User: The target is a winged helix-turn-helix domain-containing protein from Halobacteria.

Target sequence: MSSTKDSPNTEDSGAYAEDSALTQLLGNGPKVSIIAAFLADPDPEFDYNVTEIADLAGVSRNTVYRHLDDLVDIGVIQKTRESGGSPRYKLNEDNAAAKRMAQLEWDLIDVLYEEE

Starting antibody Fv, numbered sequentially along each chain: VH: QVQLQQSDAELVKPGASVKISCKASGYTFKSLYIHWVKQKPEQGLEWIGYIKVYDGDTKYNEKFKGKATLTADKSSSTAYMQLNSLTSEDSAVYFCKMENSKYWGQGTTLTVSS VL: DIVMTQSQKFMSTSLGNRVSVTCKASQNVYFLLAWFQQKPGQSPKTLIYSIDFRPSGVPDRFTGSGSGTDFTLTINNVQSEDLAEYFCQQYKKLPQTFGGGTKLEIK

Advisor: Every structure and outcome here is computed, by comparing predicted complexes, rather than measured.

User: Does L:Tyr49Leu, in the light-chain framework, improve binding, or is it a liability?

Advisor: It's predicted to be a major liability. The tyrosine rests against the target's helical residues Gln103 and Trp106 and hydrogen-bonds to the Gln103 backbone. Leucine has neither ring nor hydroxyl, which may be why the variant cannot be placed reliably on the target.

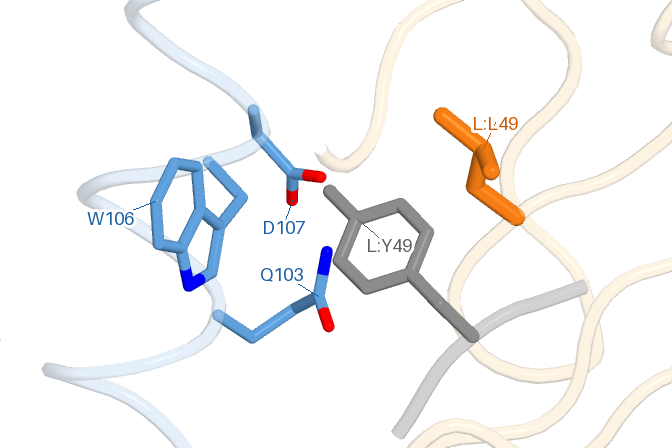
L:Tyr49Leu is shown with the old side chain gray, the new one orange, and target Gln103, Trp106 and Asp107 blue. In every panel, a dashed line is a polar contact in that particular model; the text follows the consensus of the predictions, so the two can differ.

User: If H:Tyr50Ile + L:Tyr49Leu + L:Ser50Thr were made, would binding suffer?

Advisor: Yes, predicted binding would suffer badly. In CDR-H2, H:Ile50 loses the tyrosine's contact with target Pro42, while L:Leu49 keeps only target Trp106. L:Thr50 in CDR-L2 gains a hydrogen bond to target Gln103, apparently too little to offset the loss of both tyrosines.

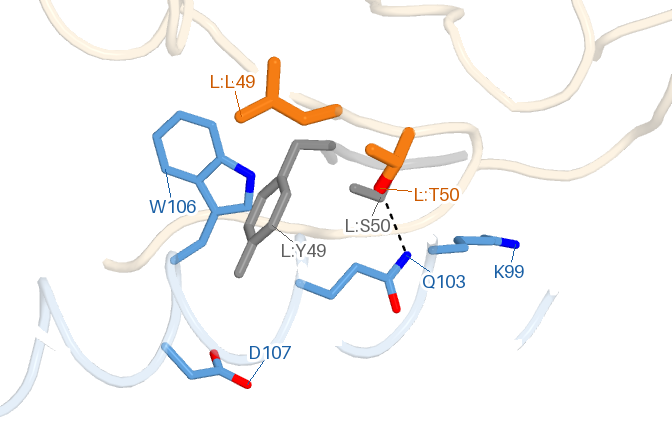
L:Tyr49Leu and L:Ser50Thr appear with target Lys99, Gln103 and Trp106.

User: Does L:Phe31Gln + L:Ile51Thr + L:Lys92His confer improved recognition of the target?

Advisor: No, predicted recognition worsens sharply. In CDR-L1, L:Phe31 lies against target Glu93, Ala98, Lys99 and Ala102. In CDR-L3, L:Lys92 forms salt bridges with target Glu45 and Glu93, whereas L:Ile51 has no consistent partner. Losing the aromatic packing could be costly, but with three mutations and no dependable model of the complex, the cause is uncertain.

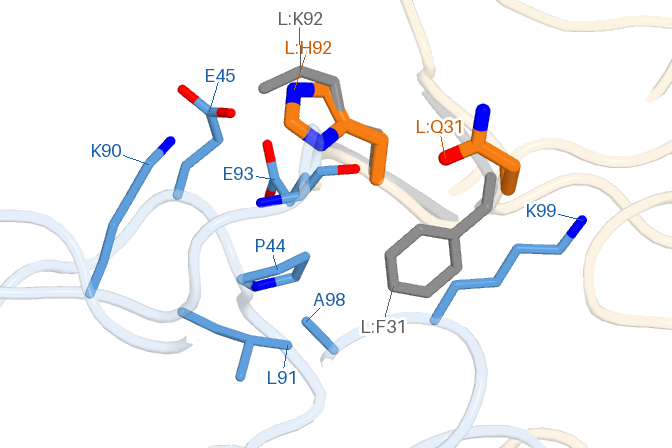
L:Phe31Gln and L:Lys92His are overlaid on the earlier design's pose, with target Glu45, Glu93 and Lys99.

User: Does H:Tyr50Arg improve binding, or is it a liability?

Advisor: It's a serious liability in the prediction. Arginine keeps the tyrosine's contact with target Pro42 and adds a salt bridge to target Asp41, while H:Lys59 pairs with target Asp43. These contacts don't explain the drop.

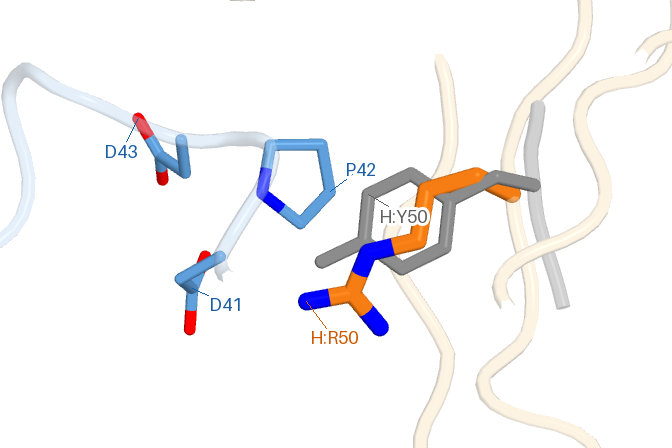
H:Tyr50Arg is drawn with target Asp41, Pro42 and Asp43.

User: If H:Lys30His + L:Ser56Thr + L:Leu94Met were made, would binding suffer?

Advisor: Yes, binding is expected to suffer. H:His30 in CDR-H1 gains a hydrogen bond to target Asp19, and L:Met94 in CDR-L3 reaches target Pro42 as well as Asp43. In CDR-L2, however, L:Thr56 keeps the serine's bonds to target Asp110 but drops the one to Glu114, a possible contributor.

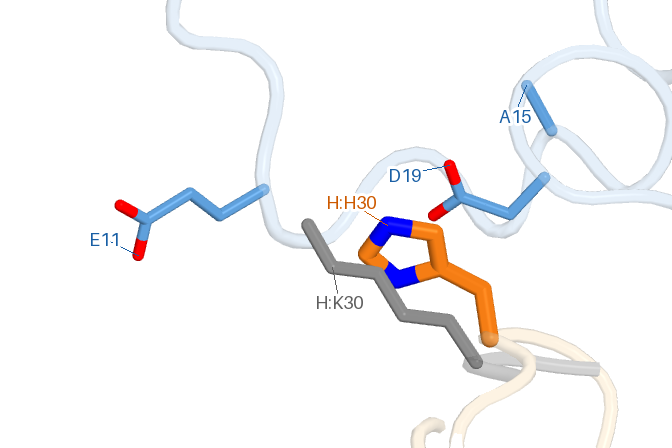
H:Lys30His appears with target Glu11, Ala15 and Asp19.

User: Does H:Phe29Ser + H:Lys52Leu + L:Leu32Asn confer improved recognition?

Advisor: No, modelled recognition worsens. H:Ser29 in CDR-H1 trades broad packing, including target Ser20, Gln24 and Tyr113, for a bond to the target's Asp19 backbone. H:Leu52 in CDR-H2 newly touches target Tyr16. L:Asn32 in CDR-L1 replaces packing against target Pro44 and Glu93 with a hydrogen bond to Glu93. L:Tyr49 also loses its bond to target Gln103, and no single mutation can be blamed.

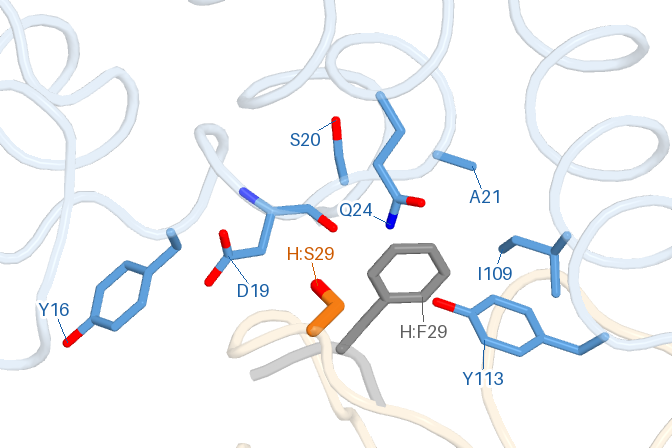
H:Phe29Ser is shown with target Asp19, Ser20, Gln24 and Tyr113.

User: Is H:Glu99Arg + L:Tyr49Phe an improvement or a liability?

Advisor: It's a large predicted liability, and no trustworthy binding arrangement emerges. H:Glu99 in CDR-H3 touches target Pro42, and arginine puts a longer, oppositely charged side chain there. L:Phe49 keeps the ring but lacks the hydroxyl for bonding to the target's Gln103 backbone. Either change could be responsible.

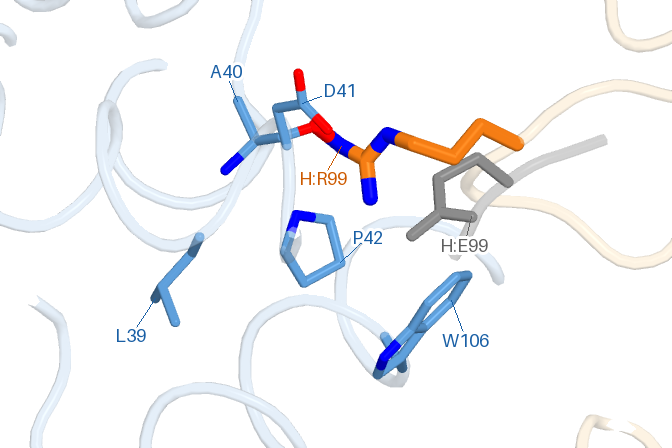
H:Glu99Arg appears with target Leu39, Asp41, Pro42 and Trp106.

User: If L:Ser50Pro were made, would binding suffer?

Advisor: Yes, computed binding would suffer. The serine only grazes target Lys99, whereas proline presses against both Lys99 and Gln103. But L:Tyr49 loses its bond to the target's Gln103 backbone, L:Thr46 leaves target Trp106, and L:Phe31 leaves target Ala102. The rigid proline may shift how the light chain meets this helix, outweighing new heavy-chain contacts with target Trp106 and Ile109.

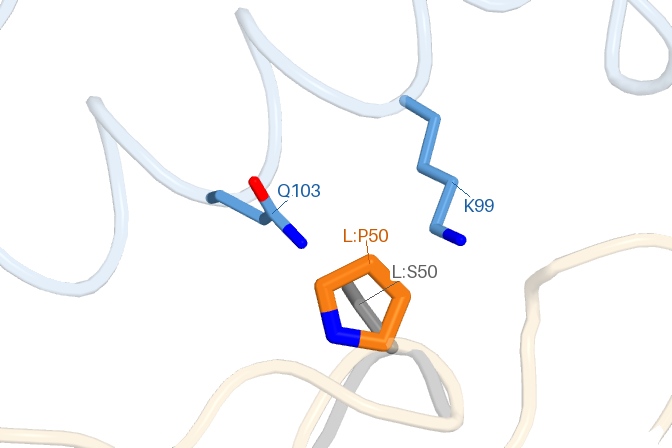
L:Ser50Pro is drawn with target Lys99 and Gln103.

User: Does H:Phe29Ser + L:Tyr30Gly confer improved recognition?

Advisor: Yes, predicted recognition improves, and this variant replaces the starting antibody as the best design so far. H:Ser29 again exchanges broad packing for a bond to the target's Asp19 backbone, and L:Gly30 in CDR-L1 gives up most of the contact with target Glu93 and Asp94. Meanwhile H:Ser31 gains bonds to the target backbone at Tyr16 and Glu18, and H:Tyr33 reaches Tyr16. Less bulk may let CDR-H1 settle against this target loop, although H:Phe29Ser fares worse with its earlier partners, so context matters.

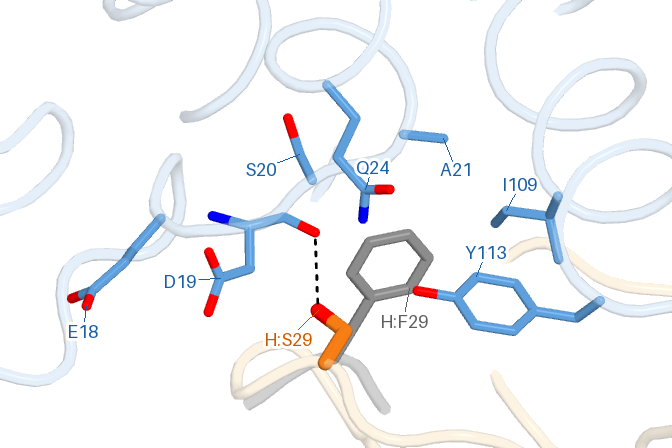
H:Phe29Ser appears with target Glu18, Asp19, Ser20 and Tyr113.

User: On that design, does L:Leu32Ala + L:Phe53Leu improve binding, or is it a liability?

Advisor: It's modelled as a severe liability. L:Ala32 loses target Pro44 and Glu93 and offers no polar group in exchange. In CDR-L2, L:Leu53 retains target Gln103 but not Asp107. The bond from H:Ser31 to target Glu18 also disappears, so the effect may spread across the interface.

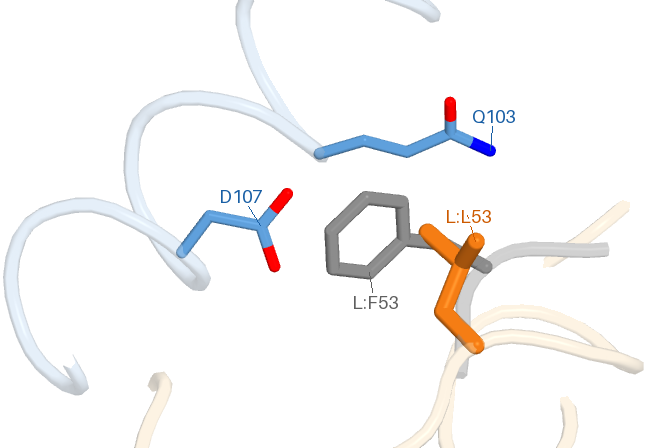
L:Phe53Leu is shown with target Gln103 and Asp107.

User: If L:Lys92Ser were made, would binding suffer?

Advisor: No, it's predicted to hold steady. The salt bridges to target Glu45 and Glu93 go, but serine keeps the backbone bond with Glu45 and hydrogen-bonds to Glu93, which may compensate. The mutation isn't carried forward.

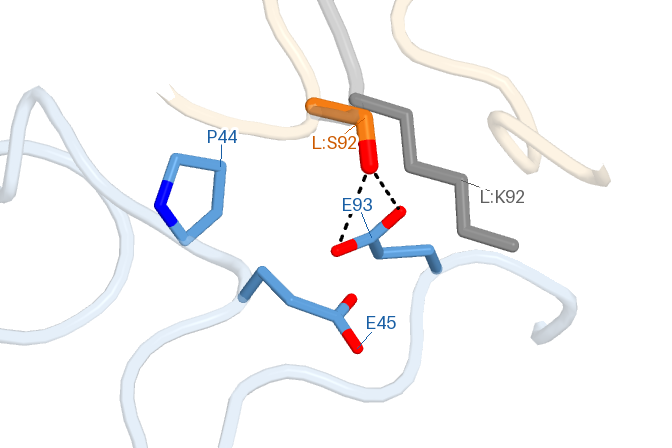
L:Lys92Ser appears with target Pro44, Glu45 and Glu93.

User: Does H:Lys52His confer improved recognition?

Advisor: No; computed recognition is essentially unaffected. Lysine bonds to the target's Gly14 backbone and touches Tyr16, while histidine merely brushes target Ala15. Those lysine contacts seem to matter little, or a new bond from H:Thr28 to target Tyr113 offsets them. The lysine stays.

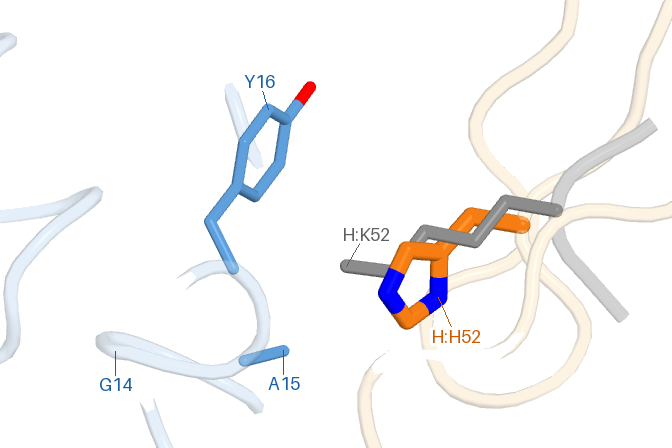
H:Lys52His is drawn with target Gly14, Ala15 and Tyr16.

User: Does H:Tyr50Arg + L:Tyr49Arg improve binding, or is it a liability?

Advisor: It's a major predicted liability, leaving the antibody's placement uncertain. It removes the ring of H:Tyr50 from target Pro42 and that of L:Tyr49 from target Gln103 and Trp106. Both sites have acidic neighbors, yet flexible, charged arginine seems a poor substitute for tyrosine.

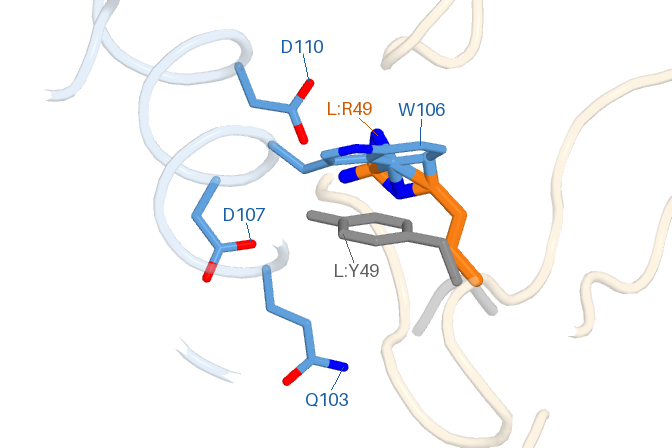
L:Tyr49Arg appears with target Gln103, Trp106, Asp107 and Asp110.

User: If H:Tyr33Phe were made, would binding suffer?

Advisor: No, predicted binding would actually improve, making this the best design so far. This CDR-H1 ring keeps target Tyr16 and Pro42 and now meets Ala40 too. Only a hydroxyl is removed, which suggests that a nonpolar ring fits this patch better. The gain comes despite lost hydrogen bonds from H:Ser31 and H:Lys52 to the target backbone.

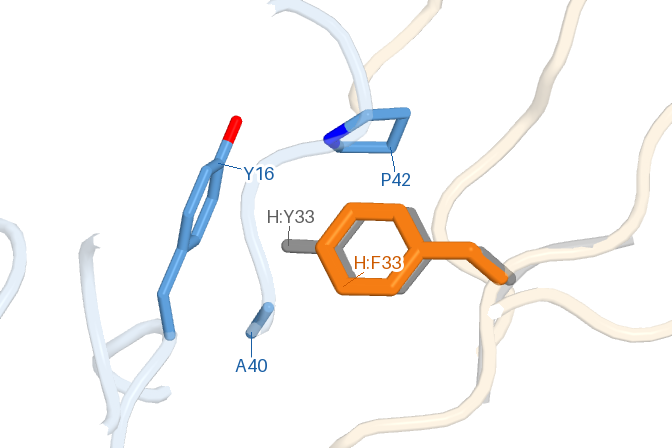
H:Tyr33Phe is shown with target Tyr16, Ala40 and Pro42.

User: With H:Phe33 in place, does L:Lys92Ser confer improved recognition?

Advisor: No; predicted recognition is again about the same. Serine preserves the backbone bond with target Glu45 and replaces the salt bridges with a hydrogen bond to target Glu93. The positive charge looks dispensable, though the best design so far keeps its lysine.

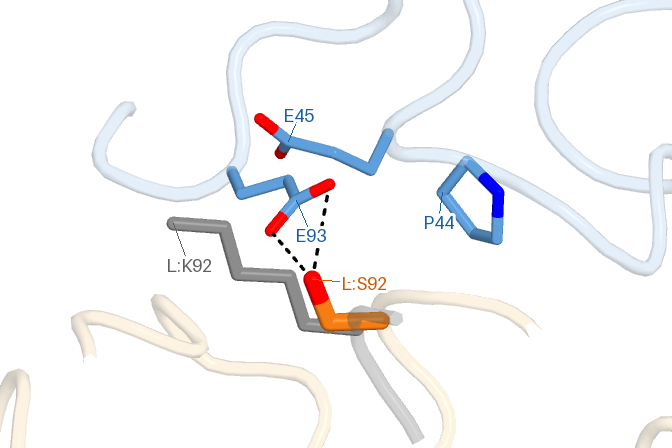
L:Lys92Ser is drawn with target Pro44, Glu45 and Glu93.

User: Does H:Lys30Thr + H:Ser31Asn + L:Leu32Ser improve binding, or is it a liability?

Advisor: It improves predicted binding, and all three mutations join the best design so far. H:Thr30 gives up salt bridges to target Asp12 and Glu18, but its backbone bonds to Asp19. H:Asn31 keeps the bond to the target's Tyr16 backbone, adds one to the Glu18 backbone and touches Ser20. L:Ser32 swaps packing for side-chain and backbone bonds to target Glu93, which loses its salt bridge with L:Lys92. Compact polar residues plausibly suit these target loops, but the credit can't be divided.

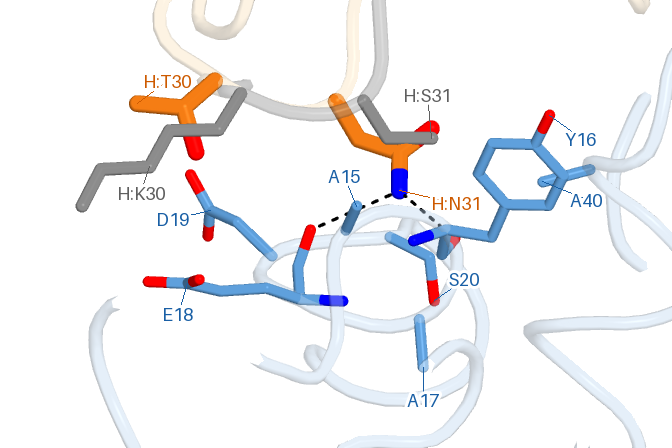
H:Ser31Asn and H:Lys30Thr appear with target Tyr16, Glu18, Asp19 and Ser20.

User: If H:Phe33Arg + L:Tyr49Arg + L:Phe53Tyr were made, would binding suffer?

Advisor: Yes, binding is expected to suffer greatly, and no reliable complex is predicted. Arginines replace the ring against target Tyr16, Ala40 and Pro42 and the ring against target Gln103 and Trp106. That seems more disruptive than adding a hydroxyl to L:Phe53, beside target Lys99, Arg100 and Gln103, though the effects aren't separated.

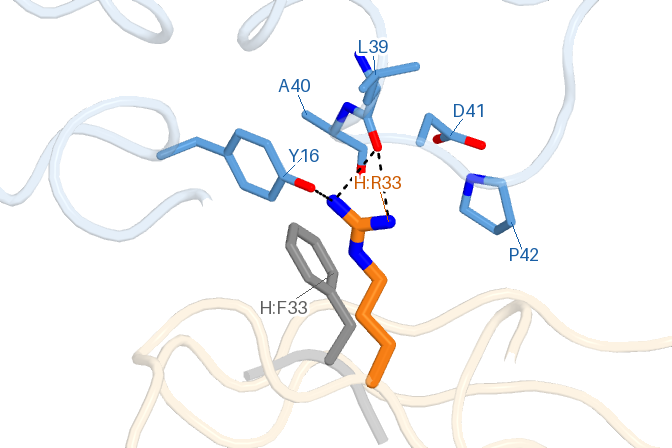
H:Phe33Arg is shown with target Tyr16, Ala40 and Pro42.

User: Does H:Tyr50Leu + L:Gly30Tyr + L:Tyr49Arg confer improved recognition?

Advisor: No, modelled recognition is far worse. H:Leu50 still touches target Pro42 but lacks the tyrosine's hydrogen bond to target Tyr16. L:Arg49 keeps target Trp106 while losing Gln103 and a bond to Asp107. L:Tyr30 regains target Glu93 and Asp94, yet CDR-H1 loses bonds to target Glu18 and Asp19. The restored packing apparently cannot cover these losses.

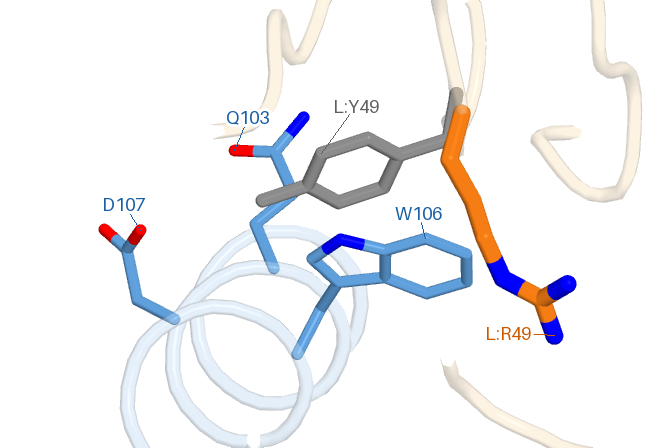
L:Tyr49Arg appears with target Gln103, Trp106 and Asp107.

User: Which design is best overall?

Advisor: It carries H:Phe29Ser + H:Lys30Thr + H:Ser31Asn + H:Tyr33Phe + L:Tyr30Gly + L:Leu32Ser. Its predicted binding is far better than the starting antibody's, and its interface is confidently modelled.

Its sequence is: VH: QVQLQQSDAELVKPGASVKISCKASGYTSTNLFIHWVKQKPEQGLEWIGYIKVYDGDTKYNEKFKGKATLTADKSSSTAYMQLNSLTSEDSAVYFCKMENSKYWGQGTTLTVSS VL: DIVMTQSQKFMSTSLGNRVSVTCKASQNVGFSLAWFQQKPGQSPKTLIYSIDFRPSGVPDRFTGSGSGTDFTLTINNVQSEDLAEYFCQQYKKLPQTFGGGTKLEIK

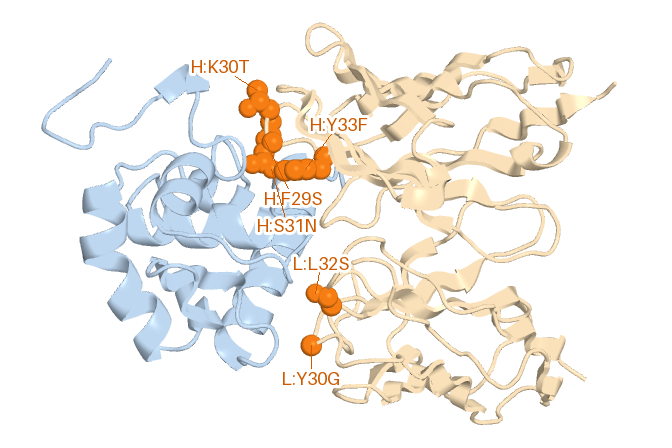
The whole final complex shows the target pale blue, the binder pale orange, and side chains that differ from the start as orange spheres.

User: What does this target want from a binder?

Advisor: The predictions favor aromatic rings on two patches. Along the target helix from Ala98 to Asp107, they are L:Phe31, L:Phe53 and L:Tyr49, with the clearest evidence for L:Tyr49. Around target Tyr16 and Pro42, they are H:Tyr50 and H:Phe33, the latter better without a hydroxyl.

At the target's loops, they favor compact hydrogen-bonding residues, though only as combinations: H:Ser29, H:Thr30 and H:Asn31 along target Tyr16 to Ser20, and L:Ser32 at target Glu93, with L:Gly30 nearby. L:Ser56 also bonds to target Asp110 and Glu114. There is latitude at L:Lys92, which tolerates serine, and H:Lys52, which tolerates histidine.

The predictions disfavor replacing L:Tyr49 or H:Tyr50, putting proline in place of L:Ser50, and trading interface rings for arginine, however acidic the neighboring target surface looks.